The target is damage-inducible protein DinB from Deinococci.

Target sequence: MTGVTTVYTTLERFLDHWDGVRMVTLKLLGCFLEADLRRTLWPGSRTVGEMFHHIGAHQFYAARGLFLQQWEPKGTLEESPDADWELHKHLTVYKVETLHHWLEGVQQQTRTWAQEALESRLTDFATDNPWHEGMRGWLLLQHAYQDEVHHRGQLYGLARQMGLLPPDVFAVDHPDYWNERKWK

Starting minibinder sequence: GPMTLAELKALFYELHAQLREAIDLQEAGKAPDPEENEALMDRLLEQLETVFDMVEERKKEDAAAA

All structures and binding changes described here are computational predictions, not experimental observations.

## Mutant 1: p.Glu27Arg

Glu27, on the binder's first helix, forms a salt bridge with target Arg39 and hydrogen-bonds to target Thr40, including its backbone. Should p.Glu27Arg be made, recognition of the target is predicted to deteriorate. The mutant cannot be placed reliably on DinB, so its contacts are unknown, though a positive charge beside target Arg39 is plausibly repelled. The starting design remains the current lead.

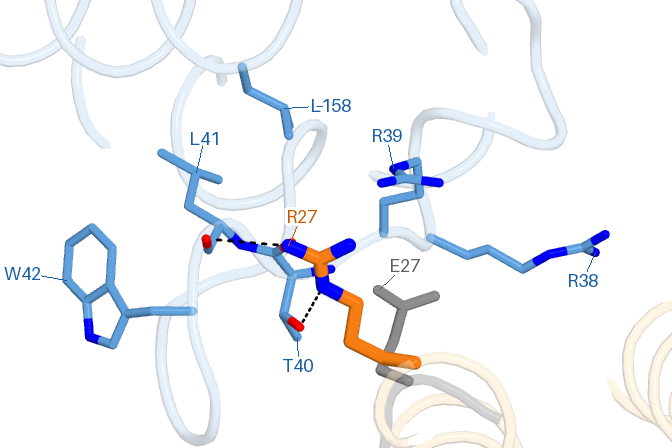
Replacement p.Glu27Arg near target Arg38, Arg39 and Thr40, with the old side chain in gray, the new one in orange and target residues in blue. Throughout, dashed lines are the polar contacts of just the one model drawn; only those that persist from model to model count as bonds in the text.

## Mutant 2: p.Tyr13Phe

This replacement removes the hydroxyl from binder Tyr13, a first-helix residue resting against target Leu87 and His90. Variant p.Tyr13Phe is predicted to be affinity-enhancing and becomes the current lead. Phe13 keeps those neighbors and also reaches target Glu86. The ring seems to be what this patch uses, while the hydroxyl may have been costly to pull out of water.

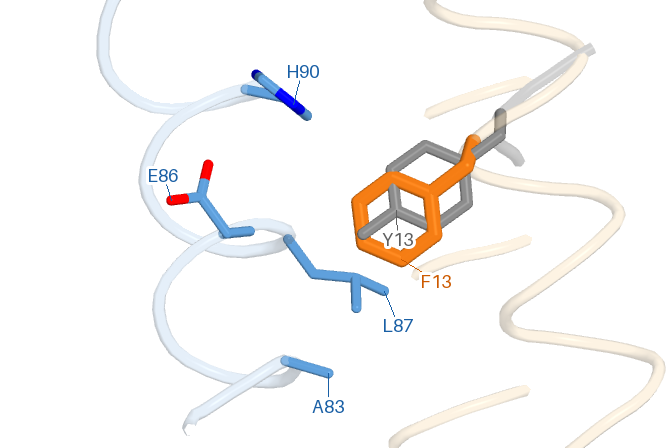
Replacement p.Tyr13Phe beside target Glu86, Leu87 and His90.

## Mutant 3: p.Phe13Leu/p.Glu27Gln

Binder Phe13 lies against target Glu86, Leu87 and His90, while binder Glu27 engages target Arg39 and Thr40. In silico, the affinity of p.Phe13Leu/p.Glu27Gln declines relative to the current lead. Leu13 touches only target Leu87, and Gln27 keeps a hydrogen bond to target Thr40 but gives up the salt bridge. Reduced coverage at position 13 is a plausible cause, although the two effects cannot be separated.

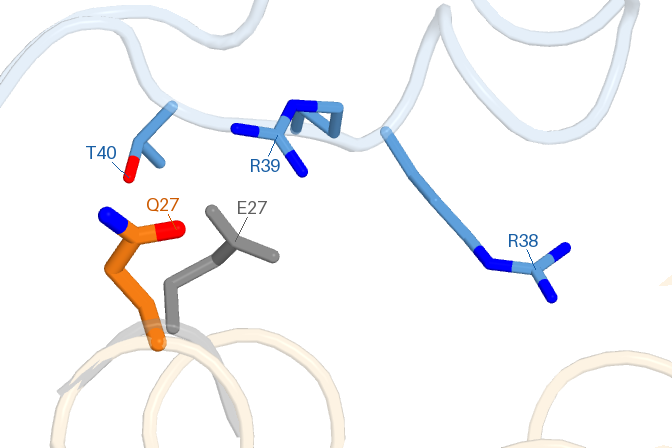
Replacement p.Glu27Gln with target Arg38, Arg39 and Thr40.

## Mutant 4: p.Lys9Ala/p.Met41Thr

Binder Lys9 pairs with target Asp84 and touches target Leu87; Met41, on the binder's second helix, leans on target Arg38. The predicted affinity class for p.Lys9Ala/p.Met41Thr is compromised. Ala9 has no lasting contact, Thr41 still meets target Arg38, and the salt bridge from binder Glu27 to target Arg39 disappears. Lost charge pairing may explain the decline, but either replacement could contribute.

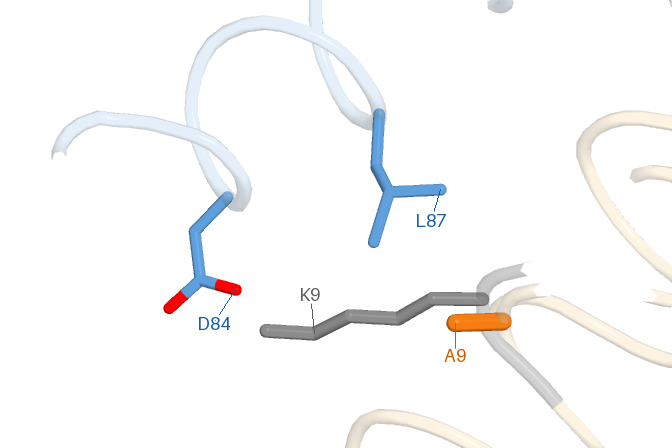
Replacement p.Lys9Ala near target Asp84 and Leu87.

## Mutant 5: p.Lys9Ala/p.Glu38Asp

Binder Lys9, the partner of target Asp84, is trimmed again, now alongside binder Glu38, which forms a salt bridge with target Arg38. Should p.Lys9Ala/p.Glu38Asp be made, recognition is expected to weaken. The shorter Asp38 preserves its bridge, whereas Ala9 only grazes target Leu87. Suspicion falls on the alanine shared with the previous mutant, though it has not been tested alone.

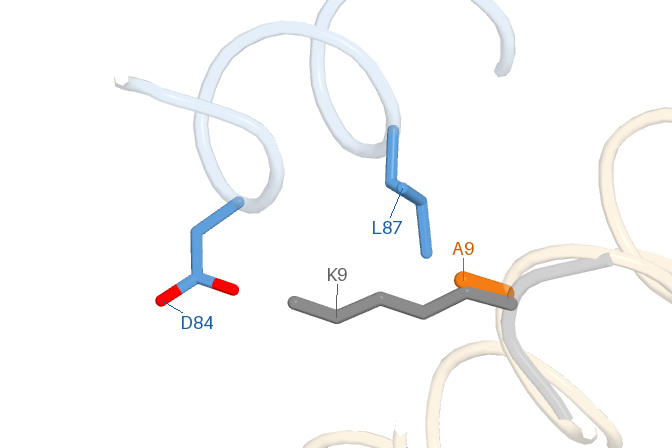
Target Asp84 and Leu87 around replacement p.Lys9Ala.

## Mutant 6: p.Leu19Met/p.Glu27Ser

On the binder's first helix, Leu19 sits against target Tyr94, and Glu27 holds target Arg39 and Thr40. Variant p.Leu19Met/p.Glu27Ser is computed to be affinity-enhancing, and both replacements join the current lead.

Met19 stays on target Tyr94, Ser27 hydrogen-bonds to target Thr40, and binder Ile23 gains contact with target Thr47. The salt bridge to target Arg39 is evidently dispensable here. A flexible methionine or a compact serine may let the helix settle better, but neither can take sole credit.

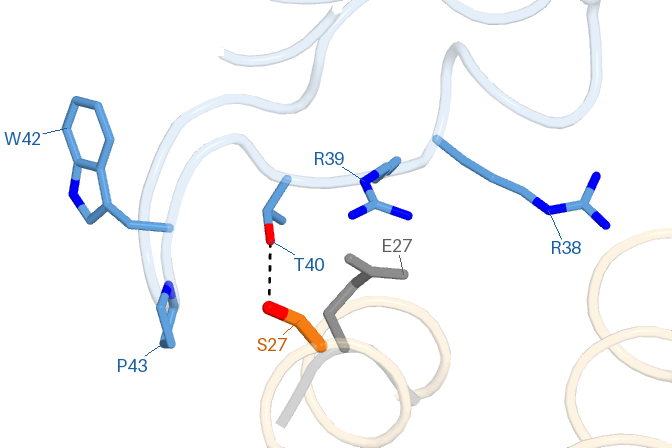
Replacement p.Glu27Ser beside target Arg39, Thr40 and Pro43.

## Mutant 7: p.Ile23Leu/p.Glu56Asp

Binder Ile23 nestles among target Arg38, Thr47 and Tyr94, while binder Glu56 just brushes target His88. In silico, the affinity of p.Ile23Leu/p.Glu56Asp falls far below that of the current lead.

Leu23 no longer reaches target Tyr94, and Asp56 has no stable partner. Hydrogen bonds also vanish between binder Arg20 and the backbone of target Ser45, and between binder Ser27 and target Thr40. Since Glu56 was peripheral, the likelier cause is position 23, where leucine branches farther from the backbone and may fit less well.

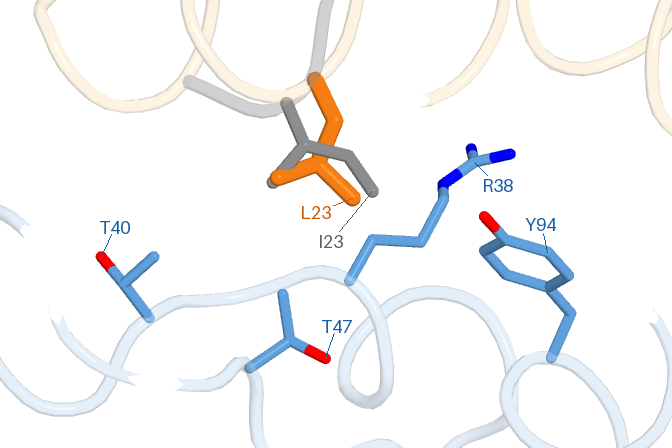
Replacement p.Ile23Leu among target Arg38, Thr40, Thr47 and Tyr94.

## Mutant 8: p.Lys9Asn/p.Asp42Gln

Neutral amides replace binder Lys9 and Asp42, which form salt bridges with target Asp84 and Arg38, respectively. Predicted affinity for p.Lys9Asn/p.Asp42Gln is severely compromised. No trustworthy arrangement of the complex emerges, so there are no new contacts to inspect. Amides can hydrogen-bond but cannot supply a complementary charge, which may leave both helices poorly anchored.

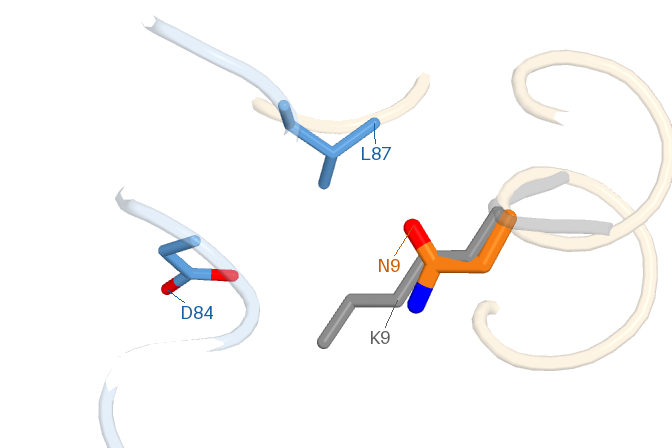
Replacement p.Lys9Asn, overlaid on the earlier design's pose, near target Asp84 and Leu87.

## Mutant 9: p.Phe12Leu/p.Asp42Lys

Binder Phe12 covers target Leu87 and His90, and binder Asp42 pairs with target Arg38. Should p.Phe12Leu/p.Asp42Lys be made, recognition is predicted to deteriorate sharply.

Leu12 keeps the same neighbors, but Lys42 finds no steady partner. Despite some new packing elsewhere, binder Phe13 leaves target Glu86 and Leu87, and binder His16 loses its hydrogen bond to target His90. Charge reversal beside target Arg38 is a likely contributor, consistent with the previous mutant, although Leu12 may share the blame.

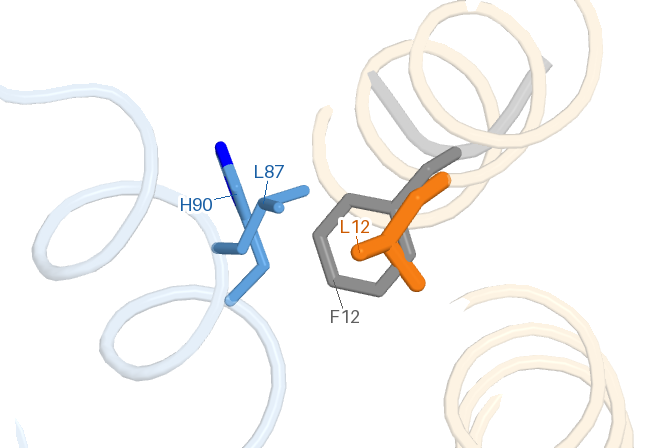
Replacement p.Phe12Leu against target Leu87 and His90.

## Mutant 10: p.Lys9Ile/p.Phe12Leu

These binder positions are about a helical turn apart, with Lys9 bridging to target Asp84 and Phe12 touching target Leu87 and His90. Variant p.Lys9Ile/p.Phe12Leu is predicted to be affinity-lowering. Ile9 makes no persistent contact, and Leu12 retains only target His90. Binder His16 and Ser27 also lose their hydrogen bonds to the target, suggesting that the pair disturbs how the first helix sits.

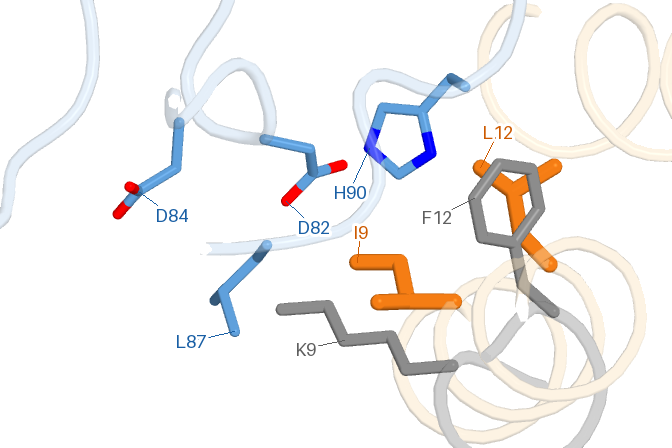
Replacements p.Lys9Ile/p.Phe12Leu with target Asp84, Leu87 and His90.

## Mutant 11: p.Phe13Trp/p.Leu45Arg

Binder Phe13 contacts target Glu86, Leu87 and His90, while binder Leu45 meets target Tyr94 from the second helix. In silico, the affinity of p.Phe13Trp/p.Leu45Arg drops relative to the current lead. Both new residues keep the old partners, so the contacts do not explain the result. Extra bulk at position 13 or a partly buried charge at position 45 could be responsible.

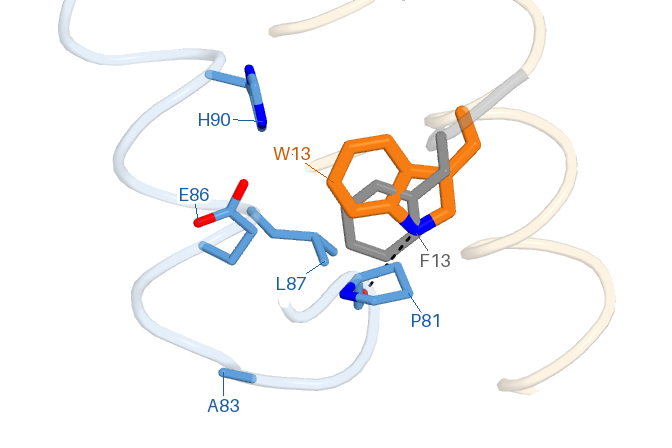
Replacement p.Phe13Trp near target Glu86, Leu87 and His90.

## Mutant 12: p.Met19Gln/p.Leu45Gly

Binder Met19 and Leu45 press on target Tyr94 from different helices. The computed affinity class for p.Met19Gln/p.Leu45Gly is heavily compromised. The mutant's placement is too uncertain to read contacts from. Glutamine adds polarity, while glycine removes a side chain and tends to destabilize helices, so together they probably dismantle the nonpolar seat for the target's tyrosine.

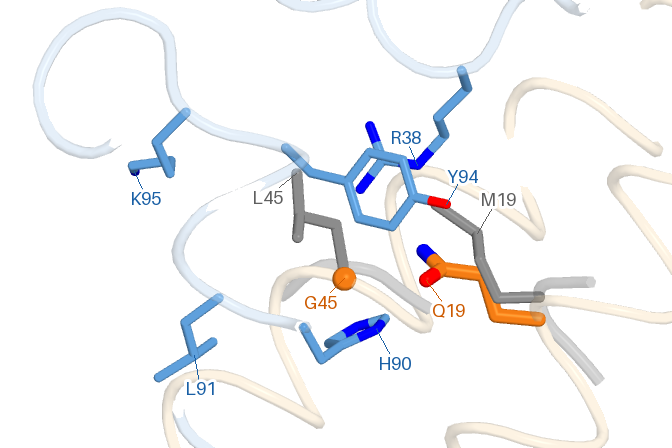
Replacements p.Met19Gln/p.Leu45Gly around target Tyr94, with target Arg38, Leu91 and Lys95.

## Mutant 13: p.Phe12Ile/p.Leu45Ile

Isoleucine replaces both binder Phe12, which lies on target Leu87 and His90, and binder Leu45, which lies on target Tyr94. Should p.Phe12Ile/p.Leu45Ile be made, recognition is expected to improve. This mutant becomes the current lead.

Both isoleucines keep their predecessors' partners, and binder Met19 now also reaches target Arg38. Meanwhile, binder Lys9 loses its bridge to target Asp84, and binder Phe13 leaves target Glu86, so neither contact appears essential. A better nonpolar fit may outweigh those losses, but which isoleucine supplies it is unresolved.

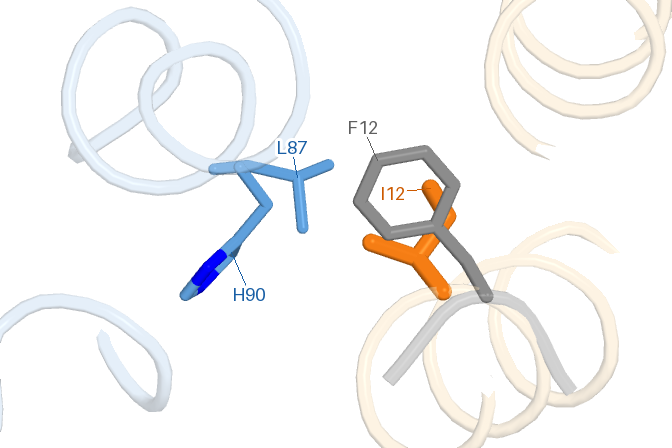
Replacement p.Phe12Ile beside target Leu87 and His90.

## Mutant 14: p.Phe52Leu

Phe52, on the binder's second helix, spans target Leu87, His88 and Leu91. In silico, the affinity of p.Phe52Leu is on par with the current lead, which keeps its phenylalanine. Leu52 reaches the same residues, while binder Glu49 and Glu56 gain packing against target Lys95 and His88, respectively. A sizable nonpolar side chain seems sufficient here, with or without a ring.

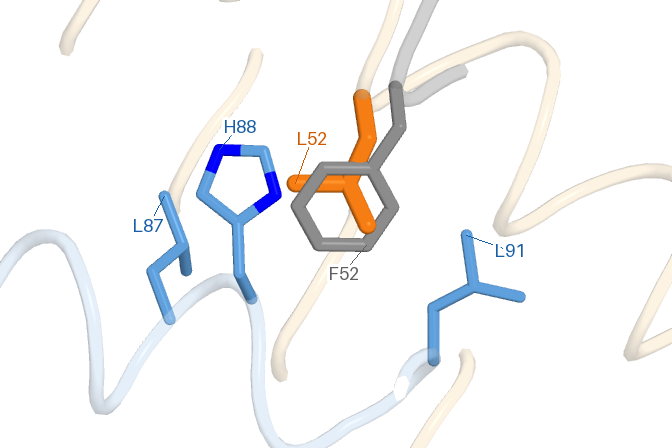
Replacement p.Phe52Leu facing target Leu87, His88 and Leu91.

## Mutant 15: p.Ile45Asp

A short, acidic side chain replaces binder Ile45, which rests on target Tyr94. Variant p.Ile45Asp is predicted to be strongly affinity-lowering.

Asp45 forms a salt bridge with target Lys95, but the binder shifts. Target His90 loses its packing with binder Ile12 and Phe13, along with its hydrogen bond to binder His16. The new charge pair apparently cannot repay the loss of nonpolar contact and the disruption on the other helix.

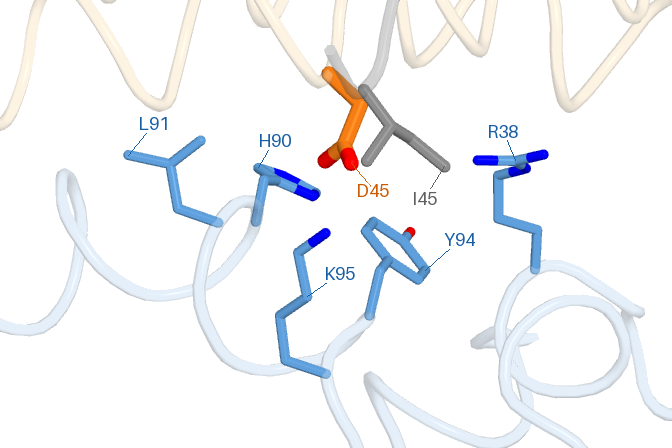
Replacement p.Ile45Asp near target His90, Tyr94 and Lys95.

## Mutant 16: p.Phe52Asp

Aspartate now replaces binder Phe52, the ring against target Leu87, His88 and Leu91. Predicted affinity for p.Phe52Asp is greatly compromised. Asp52 retains only target Leu91. Binder Ile12 and Phe13 both part from target Leu87, and Phe13 also leaves target His90. Given that leucine is tolerated, the likely problem is a small, charged group on a largely nonpolar surface.

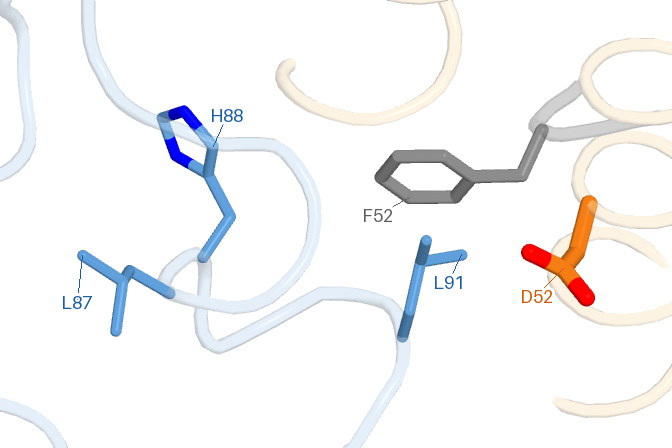
Replacement p.Phe52Asp with target Leu87, His88 and Leu91.

## What DinB wants from a binder

The best design is mutant 13, carrying p.Phe12Ile/p.Tyr13Phe/p.Leu19Met/p.Glu27Ser/p.Leu45Ile relative to the start. Its predicted binding is far better than the starting design's, and its interface is modelled with confidence.

Final sequence: GPMTLAELKALIFELHAQMREAIDLQSAGKAPDPEENEALMDRLIEQLETVFDMVEERKKEDAAAA

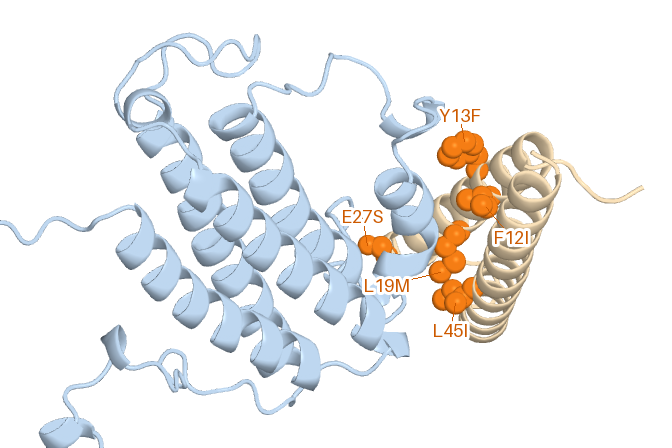
The final complex, with the target in pale blue, the binder in pale orange and side chains that differ from the start as orange spheres.

The predictions favor a nonpolar binder face along the target helix bearing Leu87, His90, Leu91 and Tyr94. Binder Ile12, Phe13 and either phenylalanine or leucine at 52 cover one end, while binder Met19, Ile23 and Ile45 surround target Tyr94. Shape seems to matter too: mutants with leucine at binder position 12, 13 or 23, or tryptophan at 13, all fare worse, though each carries a second replacement.

Around that face, the favored design offers Glu38 and Asp42 to target Arg38, Arg20 to target Glu50, Glu49 to target Lys95, and Lys59 to target Asp84. Binder His16 hydrogen-bonds to target His90, and a small, polar Ser27 does the same with target Thr40. Several of these pairings are untested by replacement. Binder Lys9 looks worth keeping, since every paired change that removes it lowers predicted affinity, even though it ends up touching only target Leu87.

The predictions argue most clearly against aspartate at binder positions 45 and 52 and arginine at 27, and more tentatively against giving up the acid at 42. They favor preserving the nonpolar face over trading part of it for a new salt bridge.